The residue to watch on this target is an aspartate near the end of a helix, followed directly by a histidine. It puts a negative charge in the middle of a surface that otherwise offers a binder mostly greasy and aromatic side chains. The target is a CGCGG family rSAM-modified RiPP protein, and the binder is a nanobody.

Target: MSDTDTHDQTAEPITDEIHDNSWSANLEKPQYADDAELAVRDALVAIDHTTAGNHVNLVTHGDLGHPEEFLYDAIEREYGLDPEYVEQCGCGGHVTRVQVA

Starting nanobody: QVQLQESGGGLVQPGGSLRLSCAASGSTSSISTMGWYRQVPGKERELVATILNAGYTTFADSARGRFTISRGNAKNTVYLQMNNLKPEDTAVYYCWSRRRFNPELTTWGQGTQVTVSS

Modelled complex:
């Protein structure tokens, strides 16, 4: 018997606004804690909404492990950009900086 | 320069289905994201669904579970499959595309009318 999930907290994108400034995208929210695919999706959405000349800091949930293991190949493949690991914050999240062109 | 051509709109009964298509032409290699917005007269355009080059998708709450979005083999065509249509889905549906690294430079189609009524 199939299990139907009528509430999909993964449907809304992390942003729908153009960021004409450098900013930080919070990928530590509970919906990301066990869903690397959603974290990758919204990381790409964040980069896609950042104008050239700015950067975005992608703060991924610590439970996903080091972002190099699940995120960096997707960024390089989609945009040809080189993600820069910055730090693990006191909250346990990992900070990656992506300079957009 | 990207040009977008929508098709597939029309009149449908409640509970029915429609498939919208959007074909991009021109400088399509610069496209990062394609998708659909809709607009009811007198209201702001609202997001329906997007699809990134890598195939990741996003959906507005009103579309989730009823609509799907996909990209054609050449990545220049986007489809919106709309199922279980309701009168509230009546709107002009706009295909749009976003340019890689210049997200402020969006291209919009002319729009296609979807009308859900008995």
């Amino acid at each position: 018997m199939s299990d139907t999930d009528t509430h999909d907290q993964t449907a809304e994108p992390i942003t729908d606004e153009i960021h004409d400034n450098s900013w930080s995208a919070n990928l530590e929210k509970p919906q990301y804690a066990d869903d690397a695919e959603l974290a990758v999706r919204d990381a790409l959405v964040a980069i896609d909404h950042t104008t050239a000349g700015n950067h975005v800091n992608l703060v991924t949930h610590g439970d996903l492990g080091h972002p190099e293991e699940f995120l960096y190949d997707a960024i390089e493949r989609e945009y040809g950009l080189d993600p820069e690991y910055v730090e693990q914050c006191g909250c346990g999240g990992h900070v990656t900086r992506v300079q957009v062109a | 320069q990207v040009q977008l051509q929508e098709s597939g709109g029309g009149l449908v009964q409640p509970g029915g289905s429609l498939r919208l298509s959007c074909a991009a032409s021109g400088s399509t290699s610069s496209i990062s994201t394609m998708g659909w917005y809709r607009q009811v007269p007198g209201k702001e355009r609202e997001l329906v669904a997007t699809i990134l080059n890598a195939g990741y998708t996003t959906f507005a709450d009103s579309a989730r579970g009823r609509f799907t979005i996909s990209r054609g083999n050449a990545k220049n065509t986007v489809y919106l499959q709309m199922n279980n249509l309701k009168p509230e889905d009546t709107a002009v549906y706009y295909c749009w595309s976003r340019r890689r690294f210049n997200p402020e430079l969006t291209t919009w189609g002319q729009g296609t009318q979807v009308t859900v009524s008995s």

Numbering simply counts along each chain, so it won't match the usual antibody schemes. The aspartate is the target's D48, and the histidine is H49. In the starting model, three binder residues reach D48: S32 and T33 from CDR1, and R98 from CDR3. CDR2 lies along the target's E37, V40, R41 and L44, while F101 and P103 in CDR3 cover Y79, L81, I18 and the T50/T51 loop. Nothing here has been tested at the bench: the structures are models, and every verdict below comes from a score computed on them. Each design changes the incumbent, meaning the best one so far.

### R98Y

This change swaps a CDR3 arginine for tyrosine. R98 forms a salt bridge with the target's D48 and also hydrogen-bonds to and packs against H49. The design ranks worse, so the incumbent stays. The model doesn't place Y98 reliably, so its new contacts are unknown. A likely reason is that a bulky, neutral ring is a poor replacement for a charged, flexible chain beside an aspartate.

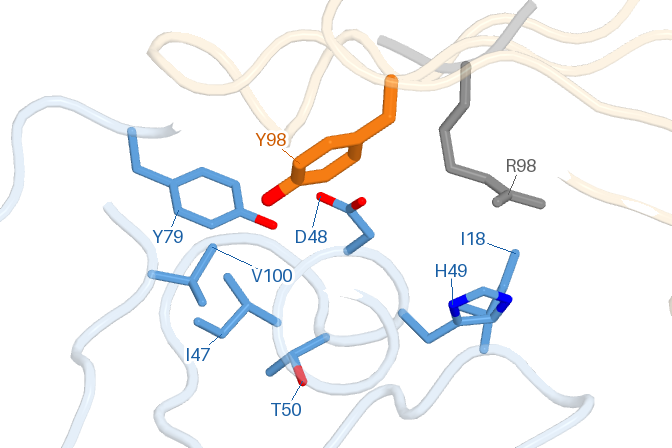
R98Y in close-up, with the old side chain in gray, the new one in orange, and the target's D48, H49, Y79 and neighbors in blue. Each close-up shows one of several predicted models, with close polar atoms joined by dashes; the text counts only contacts that most of the models share.

### S32Y

In CDR1, the small S32 hydrogen-bonds to the target's D48. Here it becomes tyrosine, which keeps a hydroxyl but adds a large ring. The modelled interface deteriorates, and the incumbent is unchanged. There is no trustworthy placement for Y32. Since the hydroxyl is still present, size is the more plausible problem.

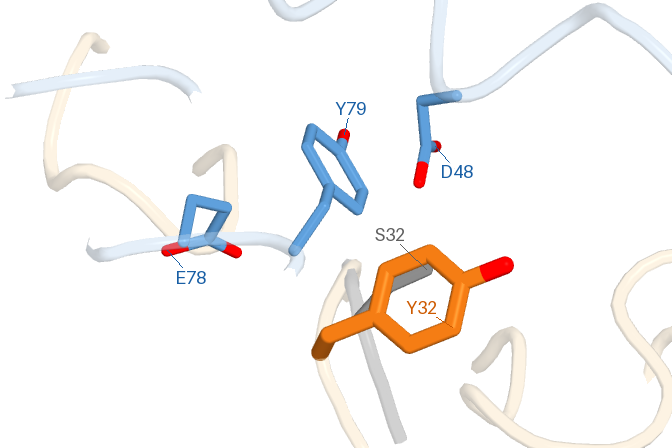
S32Y laid onto the earlier design's pose, near the target's D48, E78 and Y79.

### S32F

The same serine, with the same hydrogen bond to D48, now becomes phenylalanine: a similar ring without the hydroxyl. This is a predicted loss too, and the incumbent holds. F32 can't be placed with confidence either. Both rings fail in the model, with or without a hydroxyl, which fits the idea that this spot next to D48 prefers something small.

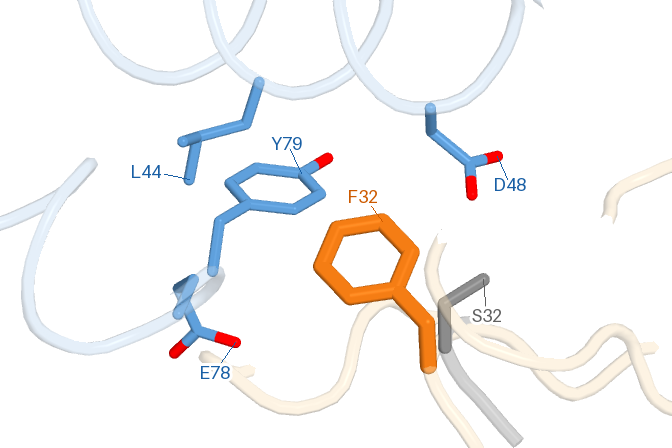
S32F in close-up, with the target's L44, D48, E78 and Y79.

### P103V

P103 sits in CDR3 and packs against the target's I18, H49, T50 and T51. Valine is also nonpolar and not very different in size. Even so, the design is expected to be a weaker binder, and the incumbent stays. The model gives no dependable position for V103. Valine keeps the greasy character but loses proline's rigid ring, so the loss of that rigidity may be what matters.

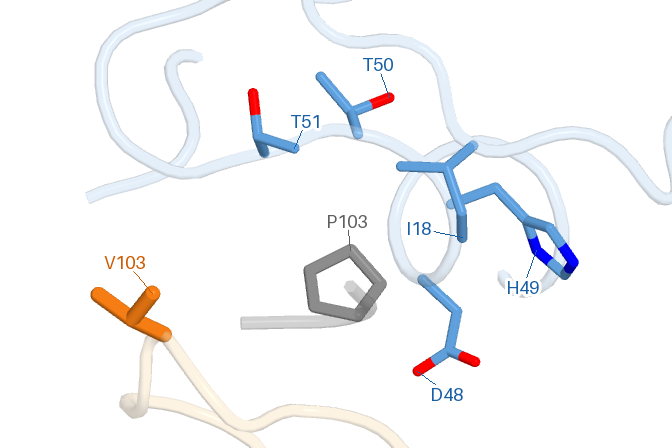
P103V laid onto the earlier design's pose, near the target's I18, H49, T50 and T51.

### T58E

T58, in CDR2, rests against the target's P13 and R41. Glutamate brings a negative charge, which R41 might be expected to welcome. The modelled interaction gets weaker instead, and the change is dropped. E58's own contacts are unresolved. One possible reason is the target's E12, right beside P13, which would repel a second acid.

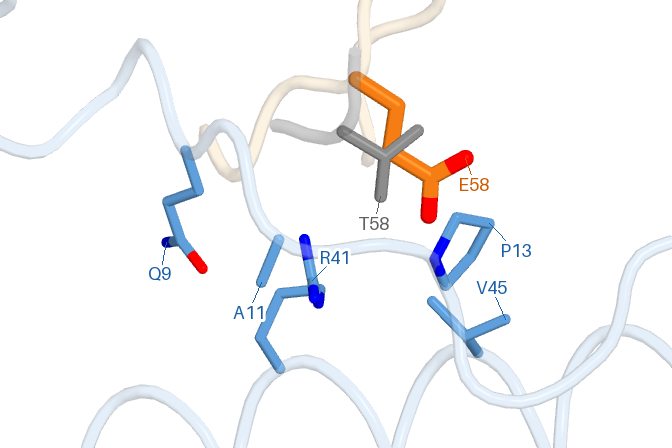
T58E in close-up, with the target's Q9, A11, P13, R41 and V45.

### F101L

F101 packs its ring against the target's Y79, L81 and A101, while its backbone hydrogen-bonds to the backbone of A52. Leucine keeps the side chain greasy but makes it smaller and removes the aromatic ring. The design ranks worse, and the incumbent is kept. L101 has no reliable placement. The likely cost is lost contact area against Y79 and its neighbors.

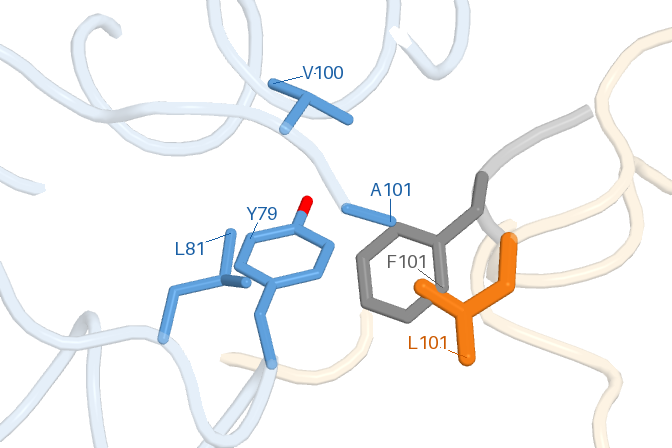
F101L laid onto the earlier design's pose, near the target's Y79, L81, V100 and A101.

### P103N

This returns to the proline that packs against the target's I18, H49, T50 and T51, now replacing it with polar asparagine. Once more there is a predicted loss, and P103 stays. The contacts of N103 can't be read from the model. Asparagine lacks the rigid ring, as valine did, and it is also a polar group facing I18.

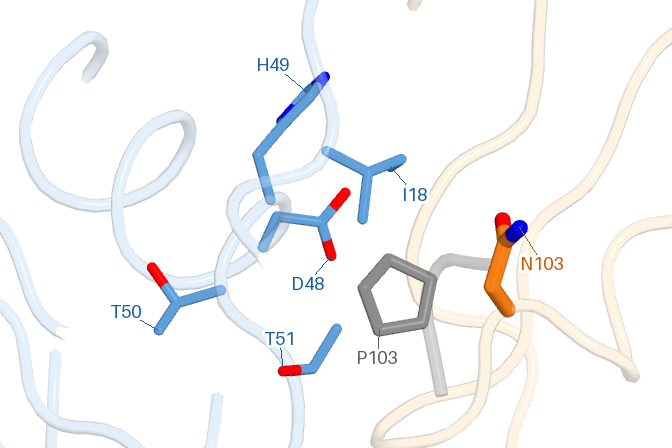
P103N laid onto the earlier design's pose, near the target's I18, H49, T50 and T51.

### F59V/R100W

Two changes arrive together. F59, in CDR2, only grazes the target's A11 and E12, while R100, in CDR3, packs on Y79. F59 becomes the smaller valine, and R100 becomes tryptophan. The modelled interface deteriorates, so neither change is carried forward. Neither new side chain is placed confidently. The pair trims a ring at one position and trades charge for bulk at the other, and nothing here separates the two effects.

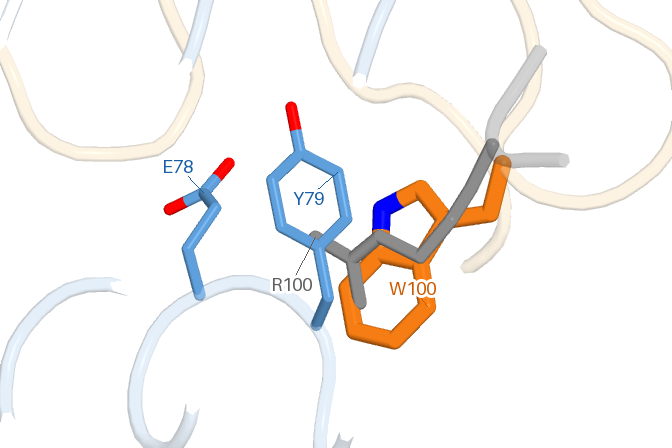
R100W laid onto the earlier design's pose, near the target's E78 and Y79.

### T33K

T33, in CDR1, hydrogen-bonds to the target's D48. Lysine would put a positive charge near that aspartate, which looks sensible on paper. The design nonetheless ranks worse, and threonine stays. K33's position is uncertain. R98 already forms a salt bridge with D48 in this incumbent, so a second positive charge may be crowding the same partner.

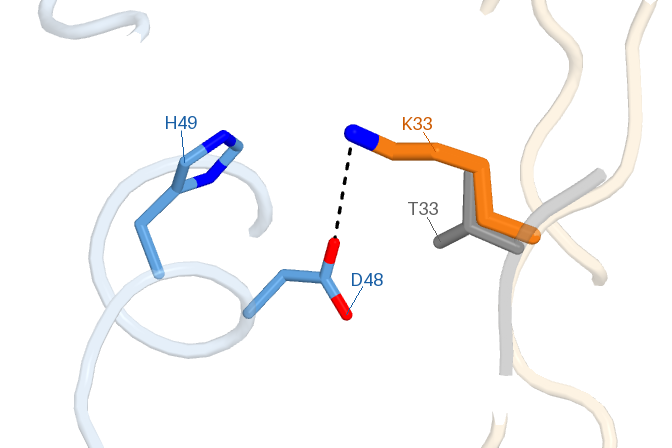
T33K in close-up, with the target's D48 and H49.

### L52S/Y56N

Both changes fall in CDR2. L52 packs on the target's L44, and Y56 spreads over E37, V40, R41 and L44. They become serine and asparagine, both smaller and polar. This is a large predicted loss, and the incumbent stands. The model can't settle where either new residue goes. Removing two greasy side chains from around L44 is the probable cause, though the share owed to each is unknown.

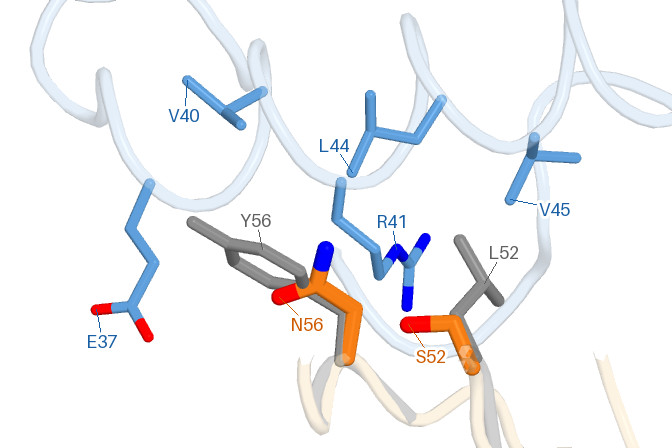
Y56N and L52S laid onto the earlier design's pose, near the target's E37, V40, R41, L44 and V45.

### E104D

E104, in CDR3, makes only slight contact with the target's I18 and T51. Aspartate keeps the charge on a shorter side chain. The design is expected to be a weaker binder, so E104 remains. D104 isn't confidently placed, and the old contacts are too light to explain the result.

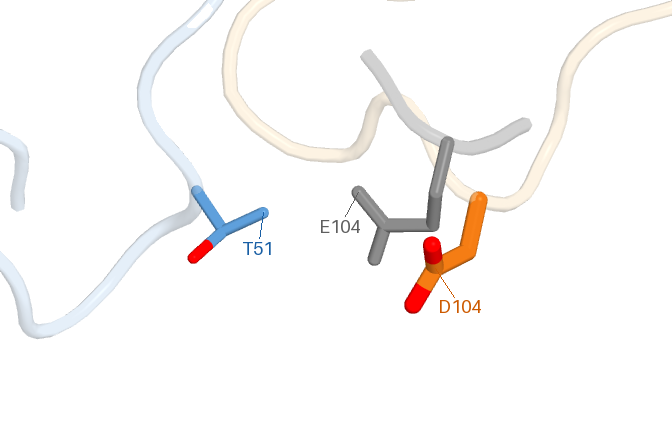
E104D in close-up, with the target's T51.

### R100K

R100 packs on the target's Y79. Lysine keeps the positive charge but has a slimmer end. The modelled interface improves by a large margin, and K100 joins the incumbent. The visible contacts don't account for it: K100 just brushes E78, and the binder's D61 no longer packs on E12. Charge alone can't be the answer, since arginine had it too.

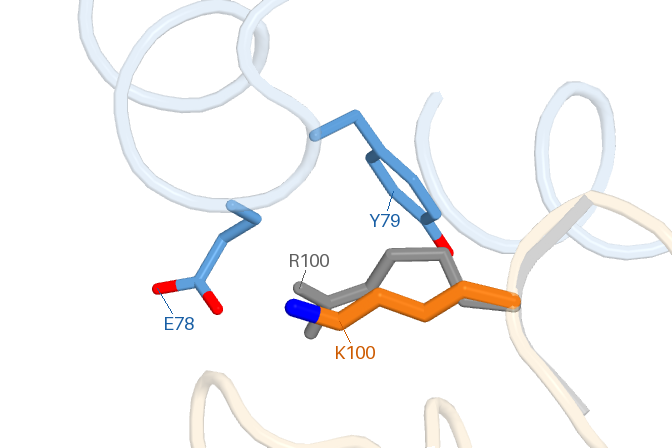
R100K in close-up, with the target's E78 and Y79.

### T33R

T33 still hydrogen-bonds to the target's D48, and this change replaces it with arginine. The outcome is a large predicted loss, and the incumbent keeps its threonine. R33 can't be placed reliably. As with lysine, R98 is already paired with D48, so a surplus of positive charge at one aspartate is a reasonable suspicion.

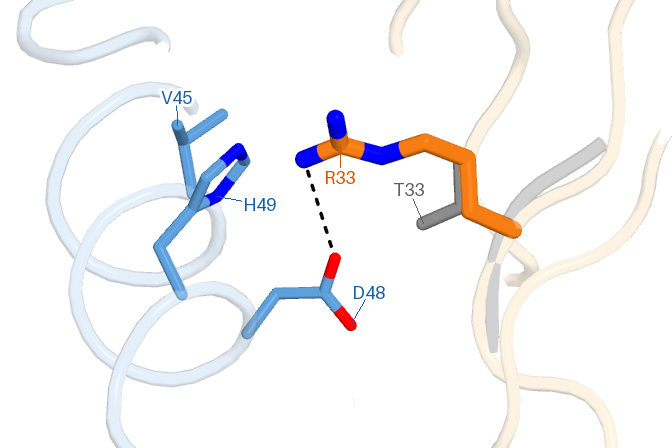
T33R in close-up, with the target's V45, D48 and H49.

### L52F/L105V

L52 packs on the target's L44 and V45, while L105, in CDR3, has no lasting contact with the target. They become phenylalanine and valine. The modelled interaction gets weaker, and both are dropped. The binder shifts: F52 now packs on P13, D16, V45 and H49, but S32 and T33 lose their hydrogen bonds to D48. Those lost bonds may explain the drop, though the two changes can't be told apart.

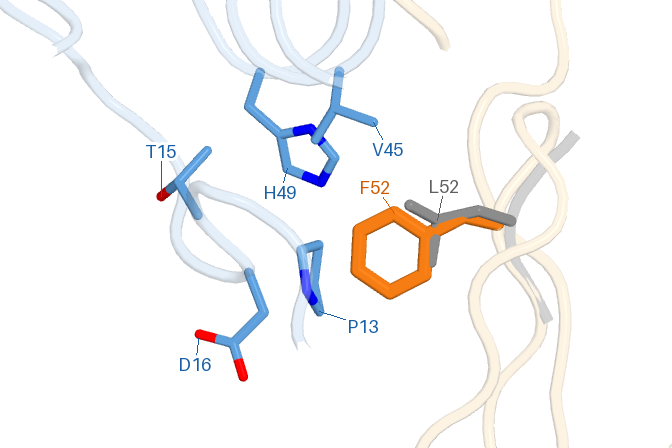
L52F, with the old binder laid onto the new pose, near the target's P13, D16, V45 and H49.

### N102H

N102, near the tip of CDR3, has no steady partner on the target. It becomes histidine, a larger aromatic side chain. The design ranks better, so H102 is carried forward alongside K100. The new residue makes only light contact with the target's A52, which is too little to explain the gain.

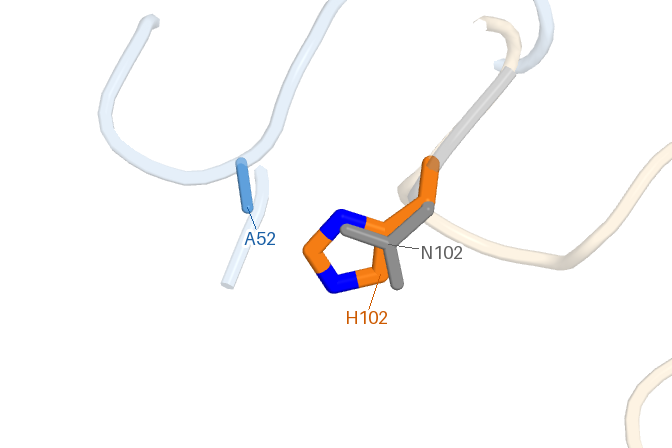
N102H in close-up, with the target's A52.

### L52F/R98N

L52F returns, this time with R98N. L52 packs on the target's L44 and V45, while R98 holds the salt bridge with D48 and contacts H49. The pair brings a predicted gain, and both changes join the incumbent. The pose shifts again. F52 packs on P13, D16, V45 and H49, and the binder's N53 hydrogen-bonds to E78, but N98 has no steady contact and T33 loses its bond to D48. The wider aromatic surface may compensate for the lost salt bridge, though the pair can't be split.

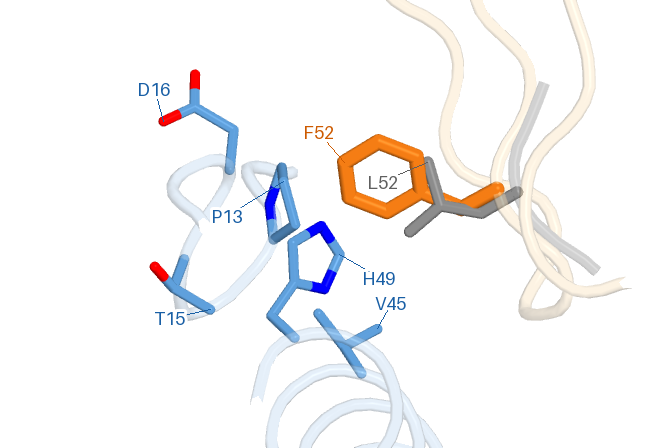
L52F, with the old binder laid onto the new pose, near the target's P13, D16, V45 and H49.

### T33R, a second time

The same change is now made in a different setting: T33 has no steady contact, and R98 is gone. With arginine at 33, the design is expected to be a stronger binder, and R33 is kept. R33 forms a salt bridge with the target's D48, S32 hydrogen-bonds to Y79, and F52 moves off P13, D16 and H49 to pack on L44 and D48. The likely reason is that D48 has lost its earlier charged partner, leaving room for a new one.

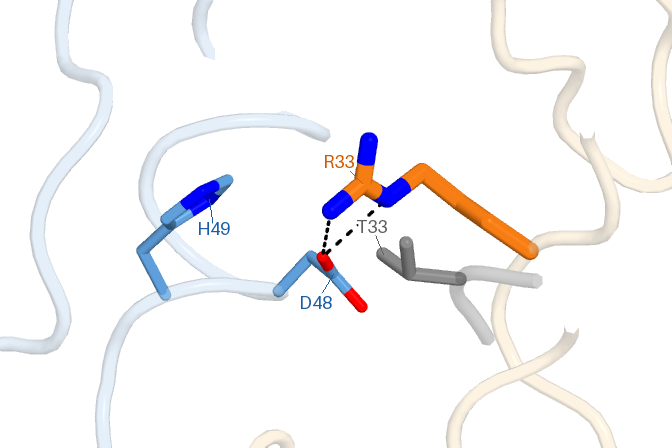
T33R in close-up, with the target's D48 and H49.

### Y56Q

Y56 packs on the target's V40, R41 and L44. Glutamine is polar and has no ring. The modelled interface deteriorates badly, and tyrosine stays. Q56 finds no steady contact, the binder shifts, T57 loses its backbone hydrogen bond to R41, and R64 loses its hold on T10. Without the aromatic ring, this edge of CDR2 seems to lose its grip.

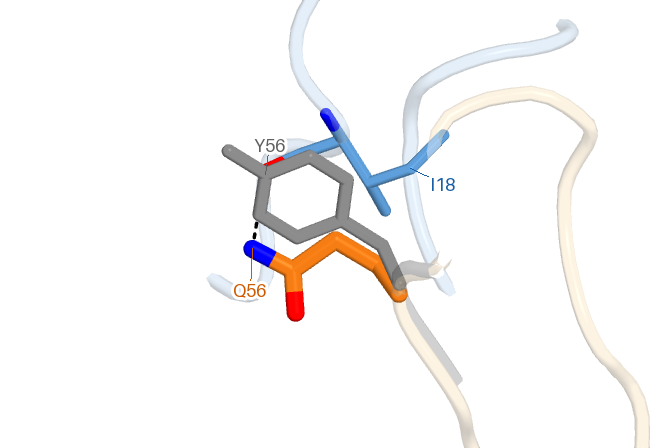
Y56Q, with the old binder laid onto the new pose, near the target's I18.

### G55S

G55, in CDR2, lightly touches the target's D5. Serine adds a small polar side chain. This design ranks far worse, so glycine remains. S55 gains no steady contact. The binder's K75 picks up a salt bridge with E78, but S32 loses its hydrogen bond to Y79, and R33 no longer packs on D48. Perhaps this tight spot has no room for even a small side chain.

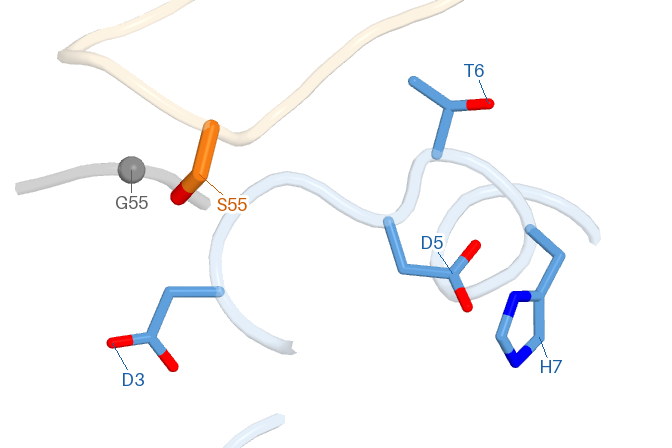
G55S in close-up, with the target's D3, D5, T6 and H7.

### Where it ends up

The best design carries T33R, L52F, R98N, R100K and N102H, and it ranks far better than the starting nanobody. In its model, R33 forms the salt bridge with the target's D48, S32 and N98 hydrogen-bond to the same residue, and K100 hydrogen-bonds to the backbone of E78 while packing on Y79.

Final nanobody: QVQLQESGGGLVQPGGSLRLSCAASGSTSSISRMGWYRQVPGKERELVATIFNAGYTTFADSARGRFTISRGNAKNTVYLQMNNLKPEDTAVYYCWSNRKFHPELTTWGQGTQVTVSS

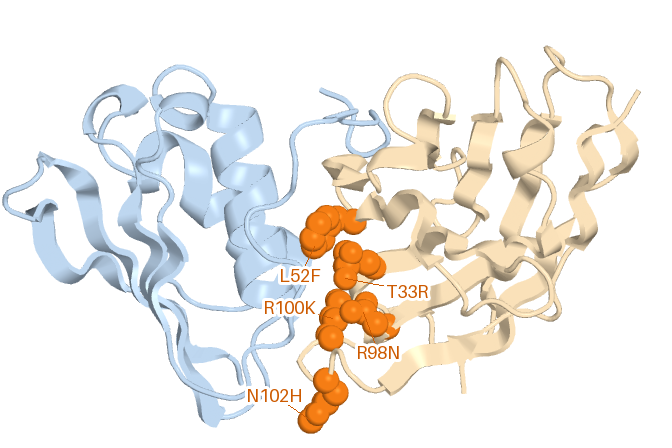
The whole final complex, with the target in pale blue, the binder in pale orange, and the side chains that differ from the start as orange spheres.

### What this target wants from a binder

The predictions favor one well-placed positive charge for D48, rather than several. Arginine at 33 helps once R98 has become asparagine, whereas lysine or arginine at 33 looks worse while R98 is present. Position 32 should stay small: serine fits, and both aromatic replacements lose.

Greasy and aromatic contacts carry much of the rest. Keep tyrosine at 56, over V40, R41 and L44, and phenylalanine at 101, against Y79 and L81. Phenylalanine at 52 is promising, but with a caveat: it loses alongside L105V, wins alongside R98N, and is never tried alone. Proline at 103 beats both valine and asparagine.

At 100, lysine is strongly preferred to arginine, and at 102, histidine is preferred to asparagine, though the contacts explain neither. Leave G55, T58 and E104 as they are. Above all, avoid polar replacements in the greasy part of CDR2, bulky rings at 32, an acid at 58, and a second positive charge crowding D48.